Biochemist: The target is a Streptococcus type III toxin-antitoxin system toxin of the ToxN/AbiQ family, possibly just one domain: MTEFSFHFISDSYINYLRKKEPHIQENKKGTRPYLVLGVAINGLEYYIPFSSPKFIENETGEITYSAPKIHKNLFHTLSRVNSEGKVEYLGNLLINNMLPAPLTEVDFIDFKELFATDKQYAILLSKQYDVVKNDIEKIVAQALKVYNMRVGVGELSDLNPYQTLIKNQCCDFQLLELMKSNYEK

The starting design is a 64-residue minibinder: MDLLQQIHFLILGLSPEQLAEVLKEFRKLKKKVKENKKNPDPEKKKEIEKEMKELLKKVKKIKQ

Here is the predicted structure of the unmutated complex.
Amino acid sequence: MTEFSFHFISDSYINYLRKKEPHIQENKKGTRPYLVLGVAINGLEYYIPFSSPKFIENETGEITYSAPKIHKNLFHTLSRVNSEGKVEYLGNLLINNMLPAPLTEVDFIDFKELFATDKQYAILLSKQYDVVKNDIEKIVAQALKVYNMRVGVGELSDLNPYQTLIKNQCCDFQLLELMKSNYEK
Amino acid sequence: MDLLQQIHFLILGLSPEQLAEVLKEFRKLKKKVKENKKNPDPEKKKEIEKEMKELLKKVKKIKQ
Repeated sequence: MTEFSFHFISDSYINYLRKKEPHIQENKKGTRPYLVLGVAINGLEYYIPFSSPKFIENETGEITYSAPKIHKNLFHTLSRVNSEGKVEYLGNLLINNMLPAPLTEVDFIDFKELFATDKQYAILLSKQYDVVKNDIEKIVAQALKVYNMRVGVGELSDLNPYQTLIKNQCCDFQLLELMKSNYEK
Repeated sequence: MDLLQQIHFLILGLSPEQLAEVLKEFRKLKKKVKENKKNPDPEKKKEIEKEMKELLKKVKKIKQ
């Protein structure tokens, strides 16, 4: 079973990347969590940002989950069945925005520390952790596919509509890898 | 393989209790690595590598 962990990433590093890659999410003053997978993608550990769940009212007045407005292959929705038998949506892993980072700019999320300072947030992350544990092999497979699709598009001079969508909706992973290398100089 | 990277790979997936045993040491070590990159000192580098090896041994024992 693939090992994984939740990390925070420094604002300085995220802001550095955002100067050239606008797809990268706001870091929320160091409070955006990232999932790090215990696998190598192009020899590097990648960090996948979490996003909060969003809900909308449908035409019949029911509150329904609003998925990210990107291609379904580019994210992983975290959900579970709660104690009342209802589906509980916990948010998304935005695989399209995954990024490599220097070890000196990342830190493990200590759930005990977080529970003391922001109980509701710590509870959410604990629920997400349990779902990720069950989904980890699917998440790894999806991350590898997304990486390969995006890199493959970057080598092409002419793009079809799907390739254009991939280019528009994913970070330029090779650019991020070069930026990480330059940051570590 | 970089020793710091090896330690990181091994502590992925540690329980909260296990992580608590090593997290302060790992954070301190990362700070020393970052500072030594900024102000290189061969003697401090050797001390840091010794601390890395000690932490690596500790993490291996926790996982076994």

How does it sit?

Structural biologist: Every structure and binding effect here is predicted by computer, not measured. The binder's first two helices and their connecting loop gather around target F108, which meets binder H8, I11, L12, L19, L23 and F26. Binder G13 pairs backbone to backbone with target F4. Helix 1 hydrogen-bonds to target E45, while helix 2 offers R27 and K34 to acidic target side chains. Each round is compared with the parent, the best design so far.

Biochemist: Is F9Q likely to harm binding?

Structural biologist: No, it is predicted to help, and it becomes the parent. In helix 1, F9 lay against target G38 and E45. Glutamine trades that packing for a hydrogen bond to E45, and an amide is plausibly a better neighbor for a carboxylate than an aromatic ring is.

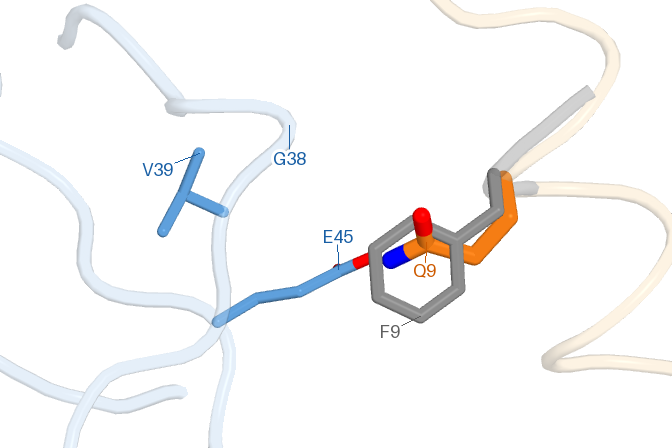
F9Q near target G38, V39 and E45, with the old side chain gray, the new one orange and target residues blue. Each close-up shows one of several predicted models, with close polar atoms joined by dashes; the text counts only contacts that most of the models share.

Biochemist: How does R27V+K37R bind compared with the parent?

Structural biologist: Far more weakly, by prediction. Both swaps are in helix 2. R27 formed salt bridges with target D107 and E113 and hydrogen-bonded to the F108 backbone; valine only grazes D107. Position 37 shifts its hydrogen bond from the target E184 backbone to T104. Binder K30 picks up D107. I suspect the lost arginine, but neither swap is isolated.

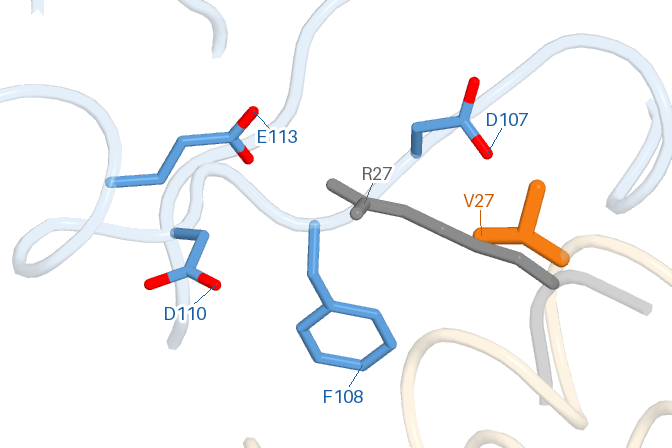
R27V beside target D107, F108, D110 and E113.

Biochemist: Would you keep L12S+F26Y or drop it?

Structural biologist: Drop it; predicted binding suffers. Loop residue L12 rested on target F108, whereas the small, polar serine only brushes F4, S5 and F108. In helix 2, tyrosine meets target F108 just as F26 did. Binder Q5 also loses its hydrogen bond to target E45. Thinner packing at 12 may be the cost, though this pair alone cannot show it.

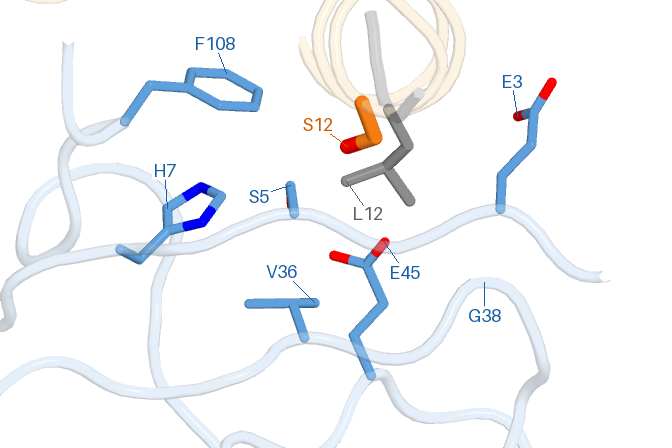
L12S near target S5, V36 and F108.

Biochemist: Your verdict on L23F: help, hindrance or neither?

Structural biologist: A major hindrance in the prediction. This helix 2 position still touches target F108 and D110, but binder R27 loses its links to target E113 and the F108 backbone. The larger ring probably disturbs the arginine one turn along the helix.

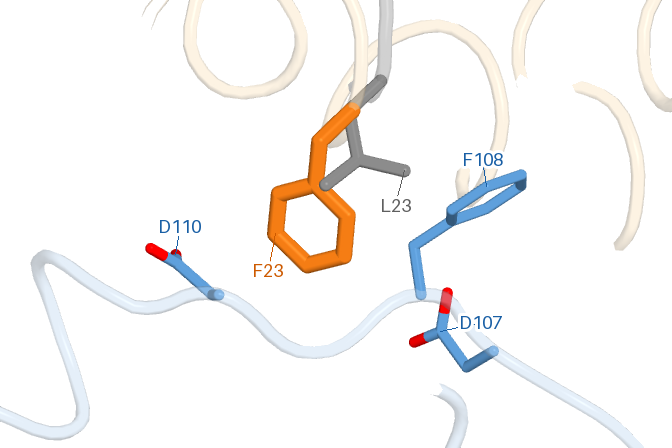
L23F beside target D107, F108 and D110.

Biochemist: Can I order L12I without worrying about losing binding?

Structural biologist: Yes, the model expects an improvement, so it joins Q9 in the parent. Leucine packed against target F108; isoleucine also reaches E3, F4 and V36, and binder G13 gains a backbone hydrogen bond to target S5. Branching nearer the backbone seems to seat the loop more snugly against the target's strands.

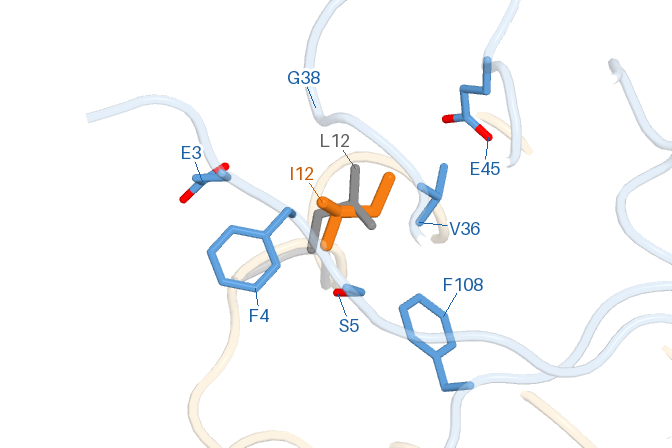
L12I among target E3, F4, V36 and F108.

Biochemist: Is F26Y by itself likely to be harmful?

Structural biologist: No, it is predicted to be neutral, and the parent stays. Either ring lies against target F108. Binder P16 gains contact with target F111 and Y129, and binder H8 touches target H7 instead of hydrogen-bonding to it. The hydroxyl seems tolerated, which points to serine as the liability in L12S+F26Y, although that pair had a different parent.

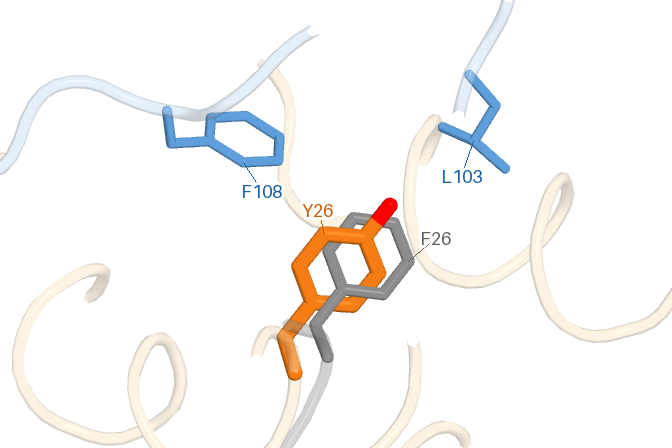
F26Y beside target L103 and F108.

Biochemist: How does I12K+K37R compare with the parent?

Structural biologist: Its computed binding is much weaker. Lysine at 12 keeps target V36 and F108, and adds a salt bridge to E45 and a hydrogen bond to the L37 backbone. But it leaves E3 and F4, and binder G13 loses its pairing with target F4. R37 gives up target E184 and scarcely reaches T104. The new polar bonds may not repay an unseated loop, though either swap could contribute.

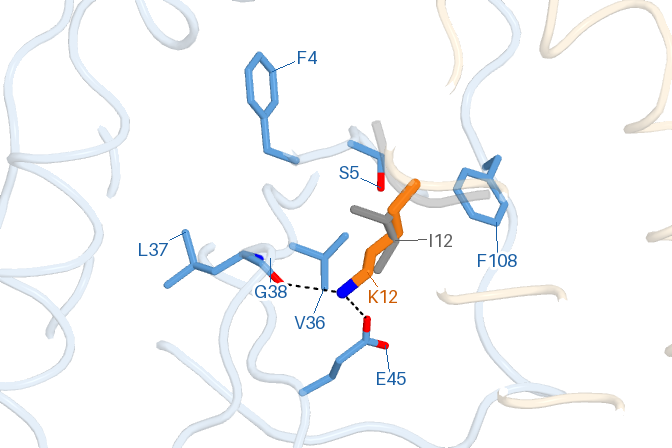
I12K among target V36, L37, E45 and F108.

Biochemist: Keep or drop I12A+K63L?

Structural biologist: Drop it; modelled binding falls sharply. Alanine retains only target F108, and binder G13 loses its hydrogen bonds to target F4 and S5. In helix 3, K63 had a salt bridge with target E3, while leucine finds no lasting partner. Both an underfilled site and a missing charge are plausible causes.

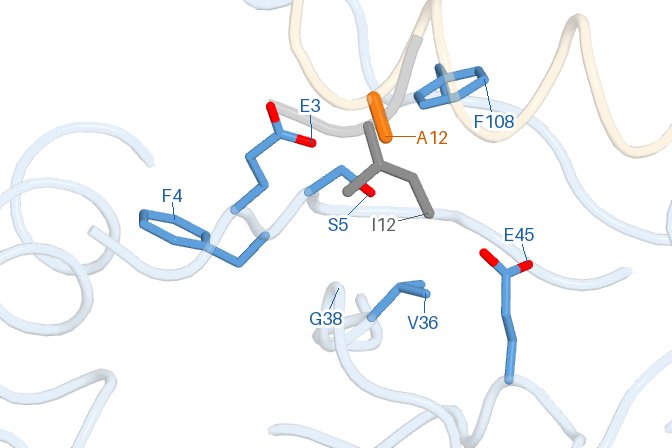
I12A near target F4, V36 and F108.

Biochemist: Does L23D help, hinder or do neither?

Structural biologist: It is predicted to hinder. Leucine's packing on target F108 and D110 gives way to a negative charge close to D110. Binder R27 loses its salt bridges to target D107 and E113, although binder K30 takes up D107. Repulsion and lost hydrophobic contact probably both matter.

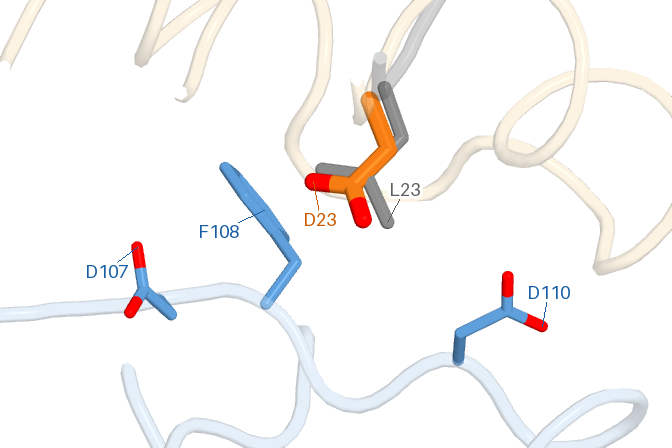
L23D beside target D107, F108 and D110.

Biochemist: Could I order L23E+R27I and expect to hold on to binding?

Structural biologist: No, binding is expected to drop steeply. Glutamate touches target D110 but leaves F108, and its charge sits near both D110 and E113. Isoleucine hardly reaches target D107 and cannot replace the arginine's polar bonds. Together they present acid to an acidic patch and withdraw a counter-charge, but I cannot divide the blame.

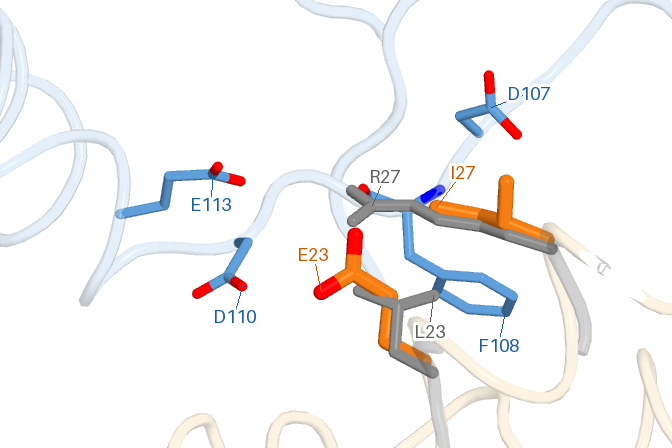
L23E+R27I facing target D107, F108, D110 and E113.

Biochemist: Is G13F likely to hurt?

Structural biologist: Yes, badly, according to the prediction. The glycine backbone hydrogen-bonded to target F4 and S5. Phenylalanine loses those bonds and leans on target E3, whose salt bridge with binder K63 disappears. Glycine permits close approach and unusual backbone angles, and this loop may need either.

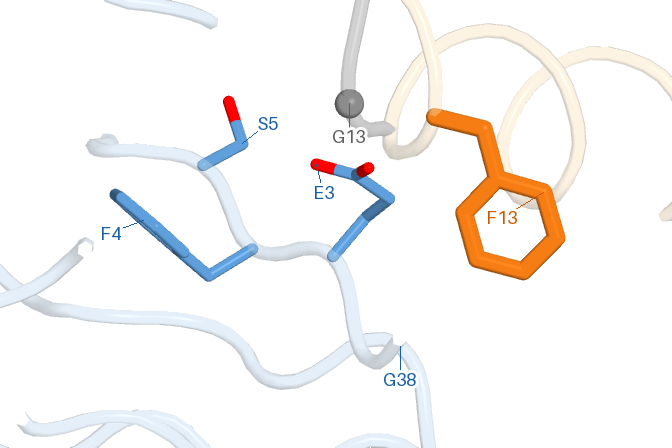
G13F near target E3, F4 and S5.

Biochemist: Describe how I12Y binds relative to the parent.

Structural biologist: Much more weakly in the model. Tyrosine packs against target S5, V36, G38, E45 and F108 and hydrogen-bonds to E45. Yet it abandons E3 and F4, and binder G13 loses its bond to target S5. I infer that a bulky ring spoils the loop's seating, however extensive its own contacts.

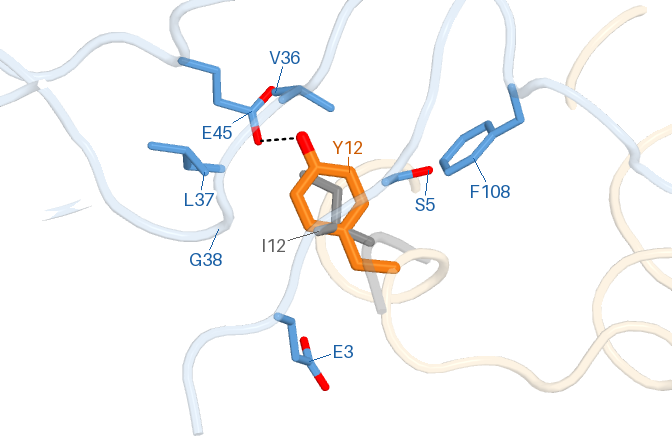
I12Y among target S5, V36, G38, E45 and F108.

Biochemist: Would you keep G13Y+R27K?

Structural biologist: No, predicted binding is far worse. The model cannot place this binder reliably, so there are no new contacts to interpret. The swaps alter the glycine bonded to target F4 and S5 and the arginine bridging D107 and E113. G13F makes the ring a suspect, but whether lysine alone could serve at 27 remains open.

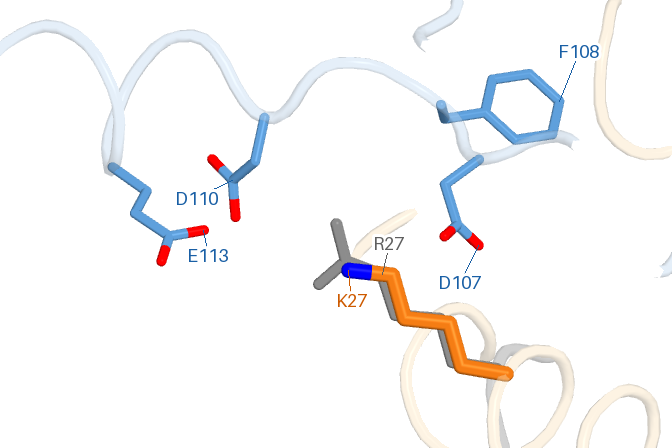
R27K with target D107, F108, D110 and E113.

Biochemist: What is your verdict on I11M+K30Q?

Structural biologist: A predicted help, and both swaps enter the parent. In helix 1, methionine rests on target F108 as isoleucine did. In helix 2, glutamine preserves lysine's hydrogen bonds to the target L103 and V106 backbone, so those need no charge. Binder V33 gains contact with target T104, while binder I12 and R27 lose their hold on F108, and Q5 its bond to E45. These contacts don't clearly explain the gain, and neither swap can be credited alone.

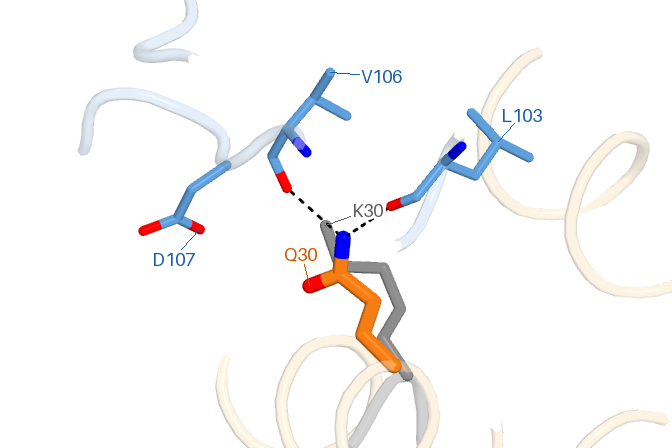
K30Q beside target L103, V106 and D107.

Biochemist: Can I order A20S without fear of losing binding?

Structural biologist: Yes, predicted binding holds steady, though the parent keeps alanine. Neither residue makes lasting contact with the target from this spot in helix 2, so the hydroxyl presumably has little to affect.

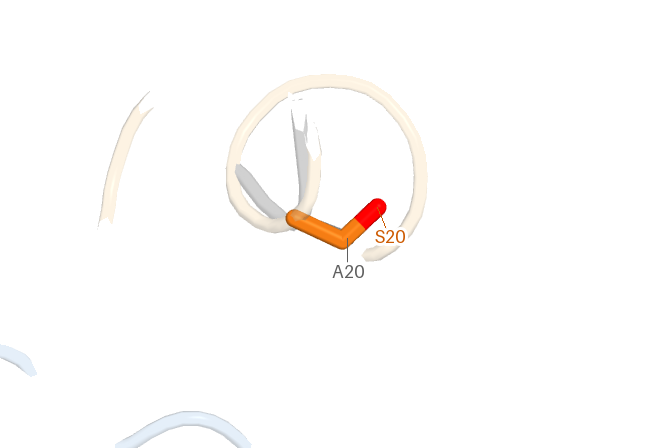
A20S, with no target residue close enough to draw.

Biochemist: Is S15N likely to do harm?

Structural biologist: No, it is computed to be neutral, and the parent is unchanged. It exchanges one small polar loop residue for another, and neither engages the target consistently.

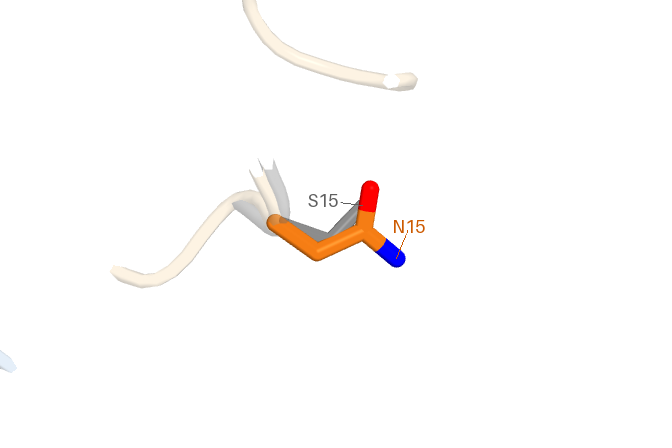
S15N, with no target residue near enough to show.

Biochemist: How does E17D bind compared with the parent?

Structural biologist: About equally well in the prediction, so it is not carried forward. Early in helix 2, glutamate had no stable target partner, while aspartate forms a salt bridge with target K112. Such a peripheral pair may gain little over contact with water.

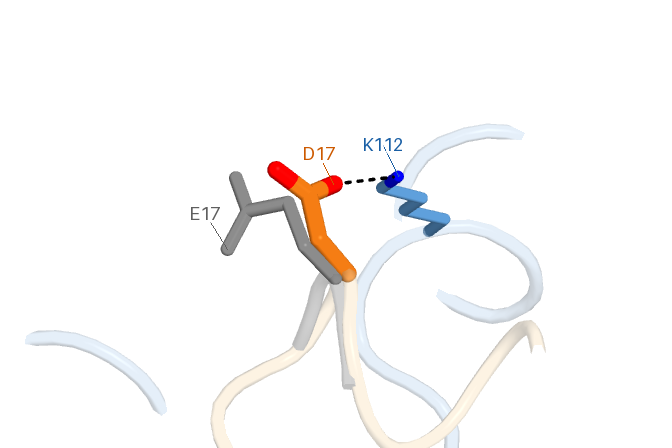
E17D beside target K112.

Biochemist: Which design comes out best overall?

Structural biologist: The one carrying F9Q+I11M+L12I+K30Q, with a confidently modelled interface and far better predicted binding than the start: MDLLQQIHQLMIGLSPEQLAEVLKEFRKLQKKVKENKKNPDPEKKKEIEKEMKELLKKVKKIKQ

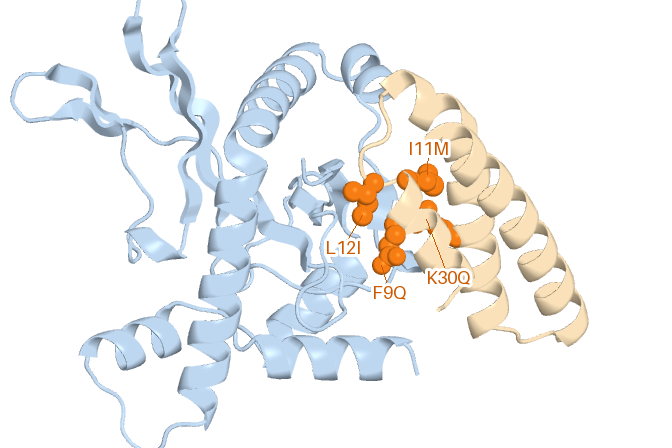
The final complex, target pale blue and binder pale orange, with side chains that differ from the start as orange spheres.

Biochemist: So what does this target want from a binder?

Structural biologist: The predictions favor a largely hydrophobic cradle for target F108, built from binder H8, M11, L19, L23 and an aromatic ring at 26, either phenylalanine or tyrosine. Leucine is preferred at 23 over a ring or an acid. In the loop, they favor isoleucine at 12, against target F4 and V36, and glycine at 13, bonding to F4 and S5. Avoid tyrosine at 12 and rings at 13; designs with a small or charged residue at 12 also fare worse, though each carries a second swap.

Along helix 2, they favor retaining R27 for target D107 and E113, though it is only ever replaced alongside another swap, and a hydrogen-bond donor at 30 for the target backbone. Binder K34 and K63 supply further counter-charges to target E105 and E3. Near target E45, glutamine is preferred to phenylalanine at binder position 9, although its hydrogen bond does not persist in the final model. Binder positions 15, 17 and 20 tolerate conservative swaps. Above all, the predictions favor preserving the loop's backbone bonds and the arginine's salt bridges over adding contacts at their expense.